Researcher: The target is a bacterial 3-hydroxyacyl-[acyl-carrier-protein] dehydratase: MINQEKVEEAFKRLPHRYPFVLVDGVIDYNFEQGWIKAFKNVSRNEPFFQGHFPDNPIMPGVLIVEGMTQTAAILHYLNEDSKGDQVFFAGMDKVRFKSIVRPGDRIIFEVKKVNKIRSIIFAETKAIVDKKIAAKATLLINVSKES

The starting nanobody, numbered sequentially along its chain, is: QVQLVESGGGLVQAGGSLRLSCAVSGRTLFILIMGWFRQAPGKEREFVAGIALVGGFTYVADSAKGRFTISRDNAKNSVYLQMDSLKPEDTALYYCAALLAGALGRPTNAKFYAYWGQGTQVTVSS

Co-folded model of the target and the binder:
């Protein structure tokens, strides 16, 4: 059972802003093993469907990637020792979009840290709908102290 | 790489108008937000306006609300800043900037923008 207070505190550390709050909650995580499962419910009323596309609403791939990066940041902020850390995206690699995400879908974001070299964390990430991969990427995430 | 090229700056009398353009080229797939910033001599770079490239949501600084409008032309890969009712305080070097997916920062904060143009000068005379 996850600690909901820690989860809410981690969300407060994201500089969330409408309309780019792209993670609705955390399902489970294991900090020692370096993984998190989070989710987003894709509503028909999402602002990013405006004009994307008329009569054919499709979640833009760039926003699926943004959800994966927010999930990775949440994992880092769930660690008590992360106080004073600032997490930002340093790059991405091996990005693939394998299926369309539509209104009514529930995206499961899965993130697993696979390496760390100095301040750069390498994370394998997936966005999953109906147990099938909709998108995946390797994210390079930089962690630095706030000045 | 992403390249950003501003144009449309110049000298204008107070109360006048200018339209700035930002041509966007290169690897644009992961650009989330395009922003306009400005920097007057001796001051820090400050946010003016931004637009989400998907959905079209806009952000406008309080100092520019009601006077400046940001828009985009998807077909031309261009972002525009329409500046009306210009004041001498608007005199600055204006920059176009791109915020990528994963920046994990506020669109009003310059440090989260990965790519920057060279700037276009706007000078508003009394």
């Amino acid at each position: 059972m996850i600690n909901q207070e820690k989860v809410e505190e981690a969300f407060k550390r994201l500089p969330h802003r409408y309309p780019f709050v792209l993670v609705d909650g955390v399902i489970d995580y294991n900090f020692e093993q370096g993984w998190i499962k989070a989710f987003k419910n894709v509503s028909r009323n999402e602002p990013f469907f405006q004009g994307h596309f008329p009569d054919n609403p499709i979640m833009p791939g760039v926003l699926i990637v943004e959800g994966m990066t927010q999930t990775a940041a949440i994992l880092h902020y769930l660690n008590e020792d992360s106080k004073g850390d600032q997490v930002f995206f340093a790059g991405m690699d091996k990005v693939r979009f394998k299926s369309i995400v539509r209104p009514g879908d529930r995206i499961i974001f899965e993130v697993k840290k696979v390496n760390k070299i100095r301040s750069i964390i390498f994370a394998e990430t997936k966005a999953i709908v109906d147990k099938k991969i909709a998108a995946k990427a390797t994210l390079l995430i930089n962690v630095s102290k706030e000045s | 790489q992403v390249q950003l090229v501003e144009s449309g700056g110049g000298l204008v009398q107070a109360g006048g108008s200018l339209r700035l353009s930002c041509a966007v080229s290169g690897r644009t797939l992961f650009i989330l937000i395009m922003g306009w910033f400005r920097q007057a001599p001796g001051k820090e770079r400050e946010f003016v306006a931004g637009i989400a490239l998907v959905g079209g949501f806009t952000y406008v600084a309080d100092s520019a609300k009601g006077r400046f409008t940001i828009s985009r032309d998807n077909a031309k890969n261009s972002v525009y800043l329409q500046m009306d009712s210009l004041k001498p305080e608007d005199t600055a070097l204006y920059y176009c900037a791109a915020l990528l997916a994963g920046a994990l920062g506020r669109p009003t904060n310059a440090k989260f923008y990965a790519y920057w143009g060279q700037g276009t000068q706007v000078t508003v005379s009394s």

Modeller: All structures and binding effects here are computational predictions, not measurements.

Researcher: Suppose the nanobody takes the edit Leu32His in CDR1. Would that be an upgrade for binding?

Modeller: No, it is a large predicted downgrade. Leu32 rests against target Phe20, whereas the histidine variant has no reliable bound arrangement. A polar imidazole is probably a poor substitute for leucine beside that hydrophobic ring.

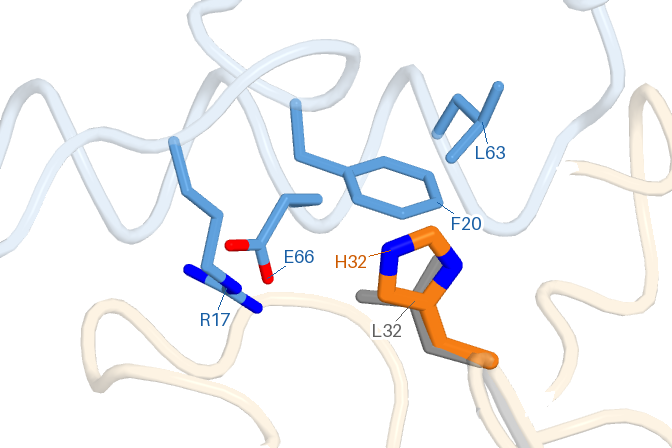
Leu32His overlaid on the parent's pose near target Arg17, Phe20, Leu63 and Glu66, with the old side chain gray, the new one orange and target residues blue. Only one of the repeated predictions is pictured each time, with dashes for its possible hydrogen bonds; the discussion ignores those that don't recur across predictions.

Researcher: What does Leu29Thr, also in CDR1, do to the strength of the complex?

Modeller: It is predicted to weaken it greatly, leaving the binding geometry uncertain. Leu29 only grazes target Val62, so its contacts don't explain a loss this large.

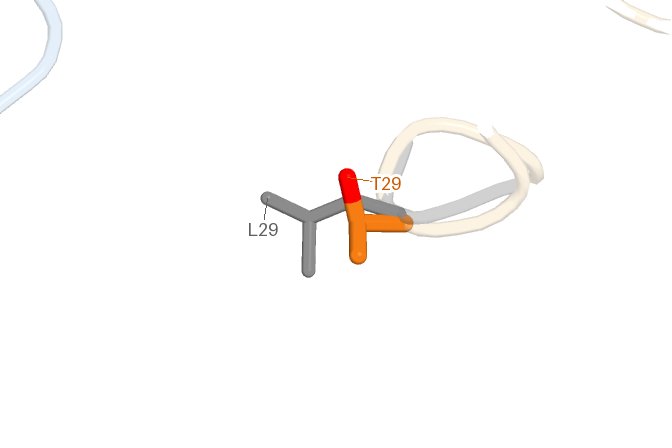
Leu29Thr overlaid on the parent's pose, with no target residue close enough to draw.

Researcher: How would you categorise Leu32Ile/Gly102Glu/Arg106Asn for affinity?

Modeller: Strongly affinity-reducing in the prediction, with no dependable pose. In the parent, Leu32 meets target Phe20. In CDR3, Arg106 lies against target Pro15, and Gly102 hydrogen-bonds through its backbone to target Glu66 and the backbone of Phe89. A glutamate there might repel Glu66, but no single edit can be blamed.

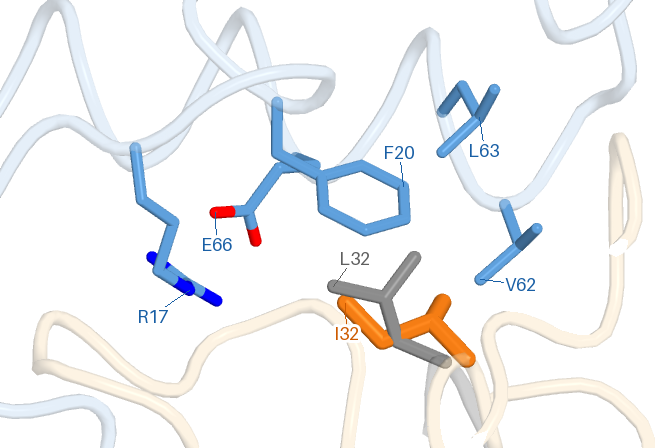
Leu32Ile overlaid on the parent's pose near target Arg17, Phe20, Val62, Leu63 and Glu66.

Researcher: Is Val54Phe in CDR2 favourable or unfavourable for binding?

Modeller: Favourable, as modelled, and this variant becomes the parent sequence. Valine sits against target Phe48, His52 and Pro60. Phenylalanine keeps all three and reaches Val62, suggesting that it fills this largely nonpolar patch better. Binder Leu32 also picks up Val62, while binder Phe112 leaves target Gln86.

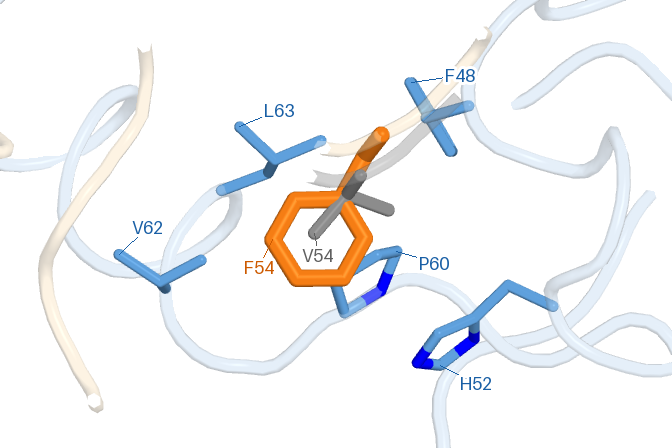
Val54Phe with target Phe48, His52, Pro60, Val62 and Leu63.

Researcher: What is your verdict on Ile33His in CDR1: a help, a hindrance or neither?

Modeller: A major predicted hindrance. Ile33 leans on target Phe20, and with histidine the nanobody cannot be placed with confidence. The position may need an aliphatic side chain, either for that contact or to support the nanobody's own structure.

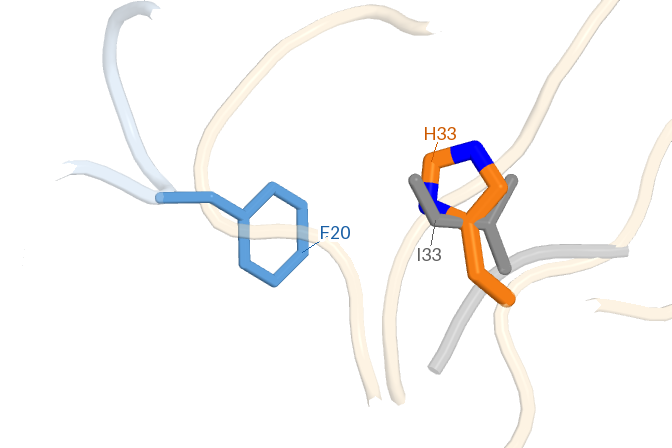
Ile33His overlaid on the parent's pose beside target Phe20.

Researcher: Where does Gly55Arg/Ala101Ser/Ala103Glu stand relative to the parent sequence?

Modeller: Far behind in predicted binding, without a trustworthy pose. Gly55 in CDR2 brushes target Pro47, Phe48 and Gln50. In CDR3, Ala101 skims target Val62, Glu66 and Phe89, and Ala103 skims Phe89. Larger, polar side chains may not fit these spots, though the edits can't be judged separately.

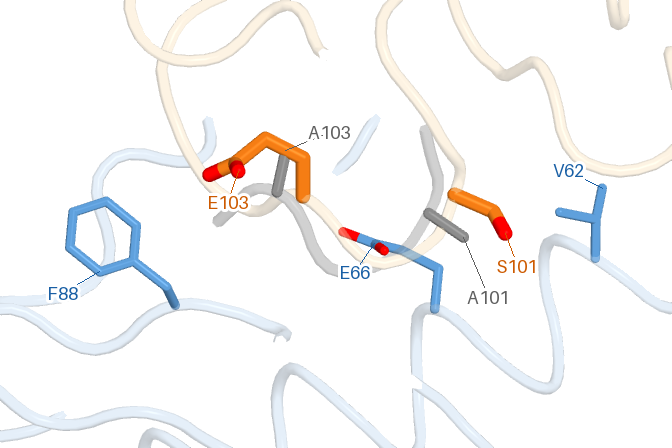
Ala101Ser/Ala103Glu overlaid on the parent's pose near target Val62, Glu66 and Phe88.

Researcher: Would Leu104Tyr in CDR3 be an upgrade?

Modeller: No, a steep computed downgrade. Leu104 nestles among target His16, Thr69, Gln70, Ala73 and Val87, while the tyrosine variant yields no convincing complex. The rigid ring and its hydroxyl may be hard to accommodate in that pocket.

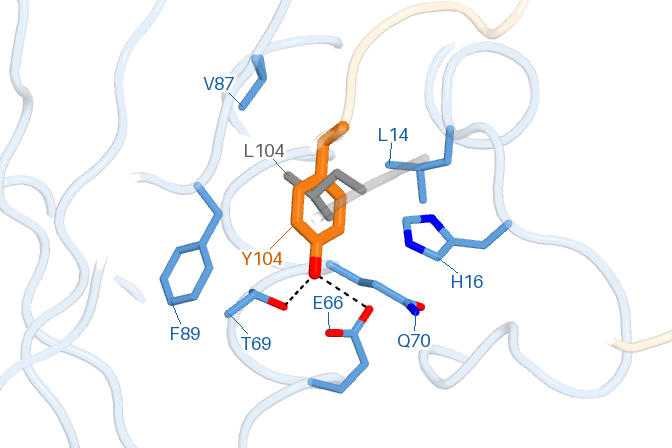
Leu104Tyr with target Leu14, His16, Glu66, Thr69, Gln70, Val87 and Phe89.

Researcher: What does Leu29Phe/Phe30Trp/Ala52Leu do to the complex?

Modeller: It strengthens predicted binding, and all three edits enter the parent sequence. Position 29 goes from grazing target Val62 to packing against Gly61, Val62 and Phe97. Its neighbour Trp30 keeps the contacts with target Val62 and Met92 and adds Val65 and Val95. In CDR2, Leu52 meets target Phe20 as alanine does, and Phe54 gains target Leu63. Fuller coverage of hydrophobic surface is a plausible reason, but the credit belongs to the set.

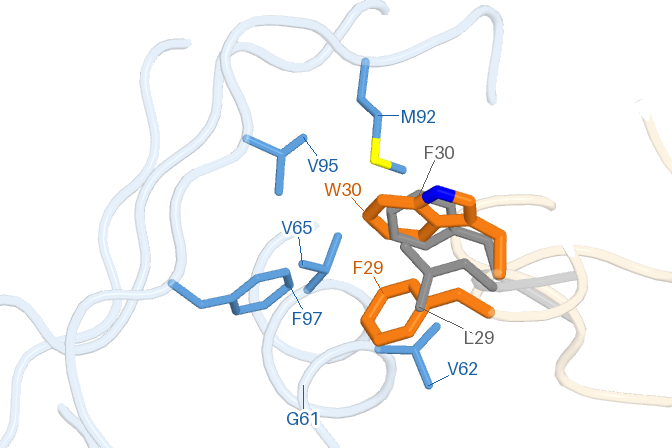
Leu29Phe/Phe30Trp with target Gly61, Val62, Val65, Met92, Val95 and Phe97.

Researcher: How would you categorise Ile33His on this parent?

Modeller: Affinity-reducing, by prediction. This time histidine lies against target Phe20 just as isoleucine does. Keeping the contact is not enough, perhaps because burying a polar ring costs favourable interactions with water.

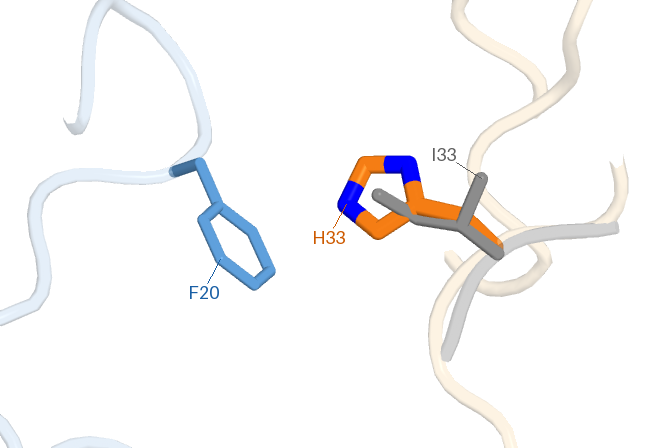
Ile33His with target Phe20.

Researcher: Is the reversion Phe54Val favourable or unfavourable?

Modeller: The model finds it highly unfavourable. Valine retains target His52 and Pro60 but gives up Phe48, Val62 and Leu63, and binder Phe29 and Trp30 both lose Val62. Binder Leu32 gains target Leu63, Leu52 gains target Phe48, and Gly55 forms a backbone hydrogen bond with target Gly51, but these don't compensate. The ring at 54 seems to help seat CDR1 as well as fill its own patch.

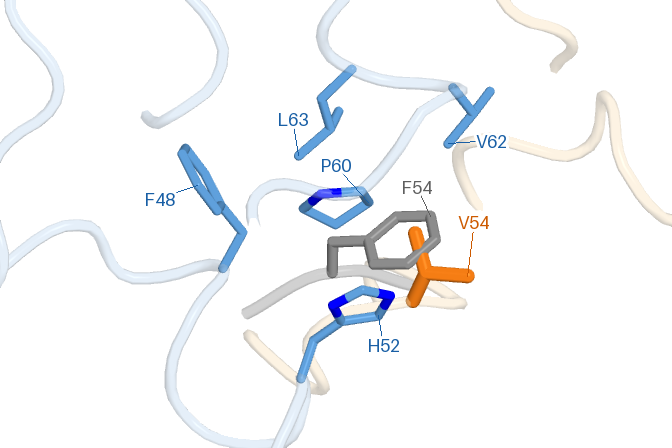
Phe54Val with target Phe48, His52, Pro60, Val62 and Leu63.

Researcher: Is Leu104Tyr a help or a hindrance in the current background?

Modeller: A severe hindrance to predicted binding. Tyrosine keeps target His16, Thr69, Ala73, Val87 and Phe88, trades Gln70 for Phe89, and hydrogen-bonds to the backbone of Thr69. Those contacts alone don't account for the drop. The bulky ring may fit only with strain that the hydrogen bond cannot repay.

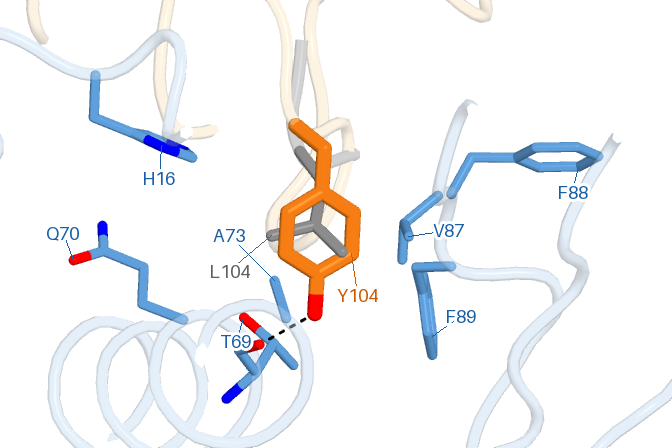
Leu104Tyr with target His16, Thr69, Gln70, Ala73, Val87, Phe88 and Phe89.

Researcher: Where does Leu104Met stand against the parent sequence?

Modeller: Ahead in modelled binding, so it is carried forward. Methionine keeps all of leucine's target partners and adds Phe89, while binder Arg106 gains a hydrogen bond to the backbone of target Pro15. Tyrosine reaches Phe89 too, so the advantage probably lies in doing it with a slim, flexible, nonpolar chain.

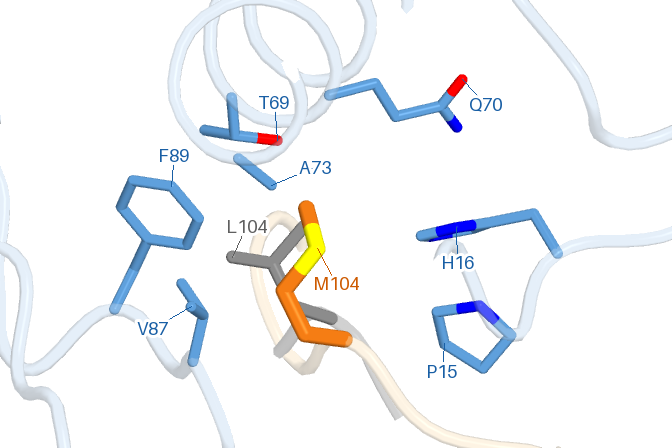
Leu104Met with target Pro15, His16, Thr69, Gln70, Ala73, Val87 and Phe89.

Researcher: Would Phe29Tyr/Leu32Val/Phe54Trp be an upgrade?

Modeller: No, a predicted downgrade. Tyr29 stays on target Val62 and hydrogen-bonds to its backbone, but loses Gly61 and Phe97. The shorter Val32 keeps target Phe20 while dropping Val62 and Glu66. Trp54 also loses Val62, and the bond from binder Arg106 to target Pro15 disappears. Thinner packing around Val62 may be the cost, though it can't be pinned on one edit.

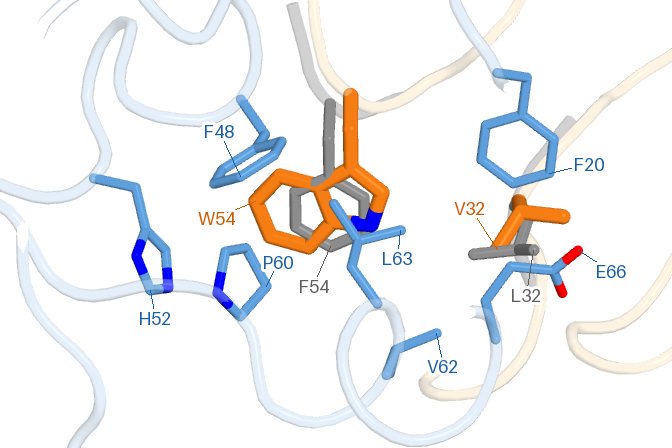
Leu32Val/Phe54Trp with target Phe20, Phe48, His52, Pro60, Val62, Leu63 and Glu66.

Researcher: What does Ile33His do to the complex with Met104 in place?

Modeller: It sharply weakens predicted binding, and no credible pose emerges. Ile33 has no consistent target contact in this parent, so a lost contact doesn't explain the result. A role in shaping the nanobody's binding surface would fit all three histidine results.

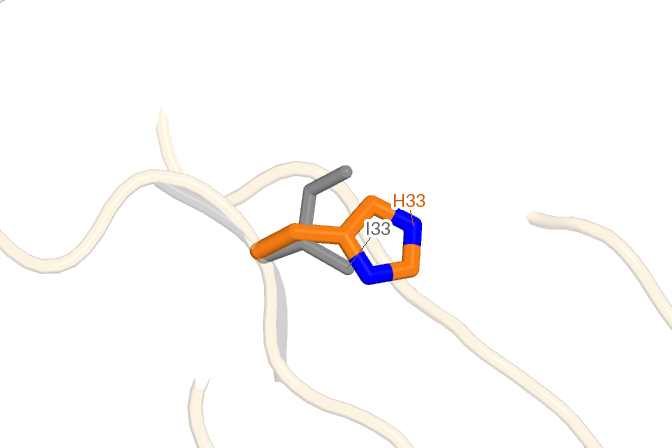
Ile33His overlaid on the parent's pose, with no target residue close enough to draw.

Researcher: How would you categorise Leu99Ser/Thr108Asp in CDR3?

Modeller: Affinity-enhancing in the prediction, and both edits are kept. Neither position consistently touches the target before or after. Elsewhere, binder Leu32 gains target Leu63, Ile33 regains target Phe20 and Leu52 adds target Pro19, while Met104 loses target Thr69 and Gln70. The pair may act indirectly through the loop's shape, but the contacts don't settle that.

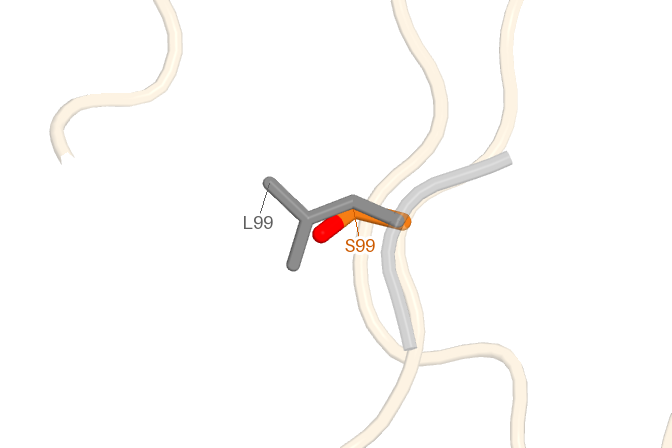
Leu99Ser, with no target residue close enough to draw.

Researcher: Which design is best overall?

Modeller: The one carrying Leu29Phe/Phe30Trp/Ala52Leu/Val54Phe/Leu99Ser/Leu104Met/Thr108Asp. Its predicted binding is far better than the starting nanobody's, and its interface is modelled with confidence.

Its sequence is: QVQLVESGGGLVQAGGSLRLSCAVSGRTFWILIMGWFRQAPGKEREFVAGILLFGGFTYVADSAKGRFTISRDNAKNSVYLQMDSLKPEDTALYYCAASLAGAMGRPDNAKFYAYWGQGTQVTVSS

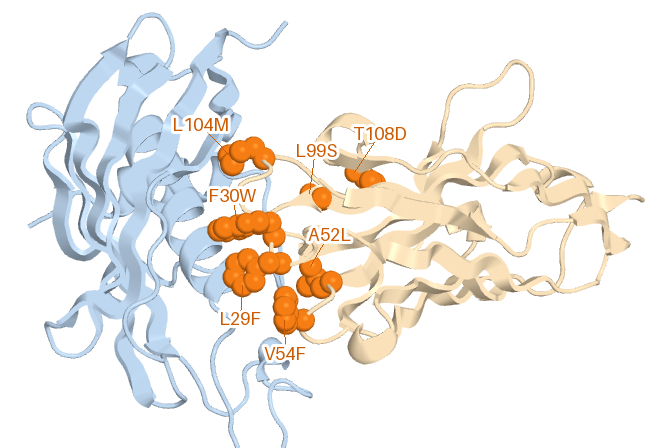
The whole final complex, with the target pale blue, the binder pale orange and side chains that differ from the start as orange spheres.

Researcher: What does this target want from a binder?

Modeller: The predictions favour broad hydrophobic coverage around target Val62 and Phe20. Binder Phe54 has the clearest support, spanning target Phe48, His52, Pro60, Val62 and Leu63. Aromatic Phe29 and Trp30, which arrive together with Leu52, extend the coverage to target Val65, Met92, Val95 and Phe97. Aliphatic Leu32, Ile33 and Leu52 gather around target Phe20, with Phe57 on target Pro19.

In CDR3, the predictions favour flexible methionine at 104, among target Pro15, His16, Ala73, Val87 and Phe89. Gly102 supplies a backbone hydrogen bond to target Glu66, and the Ser99/Asp108 pair helps without steady contact. Binder Arg106 ends up beside the like-charged target Arg17, so it is a doubtful asset.

They argue against histidine at 32 or 33, threonine at 29, valine at 54 and tyrosine at 104. Combinations placing charged side chains at 55, 102 or 103 also fare badly, though those edits are never isolated. Here, a well-fitted nonpolar side chain appears to count for more than an extra hydrogen bond.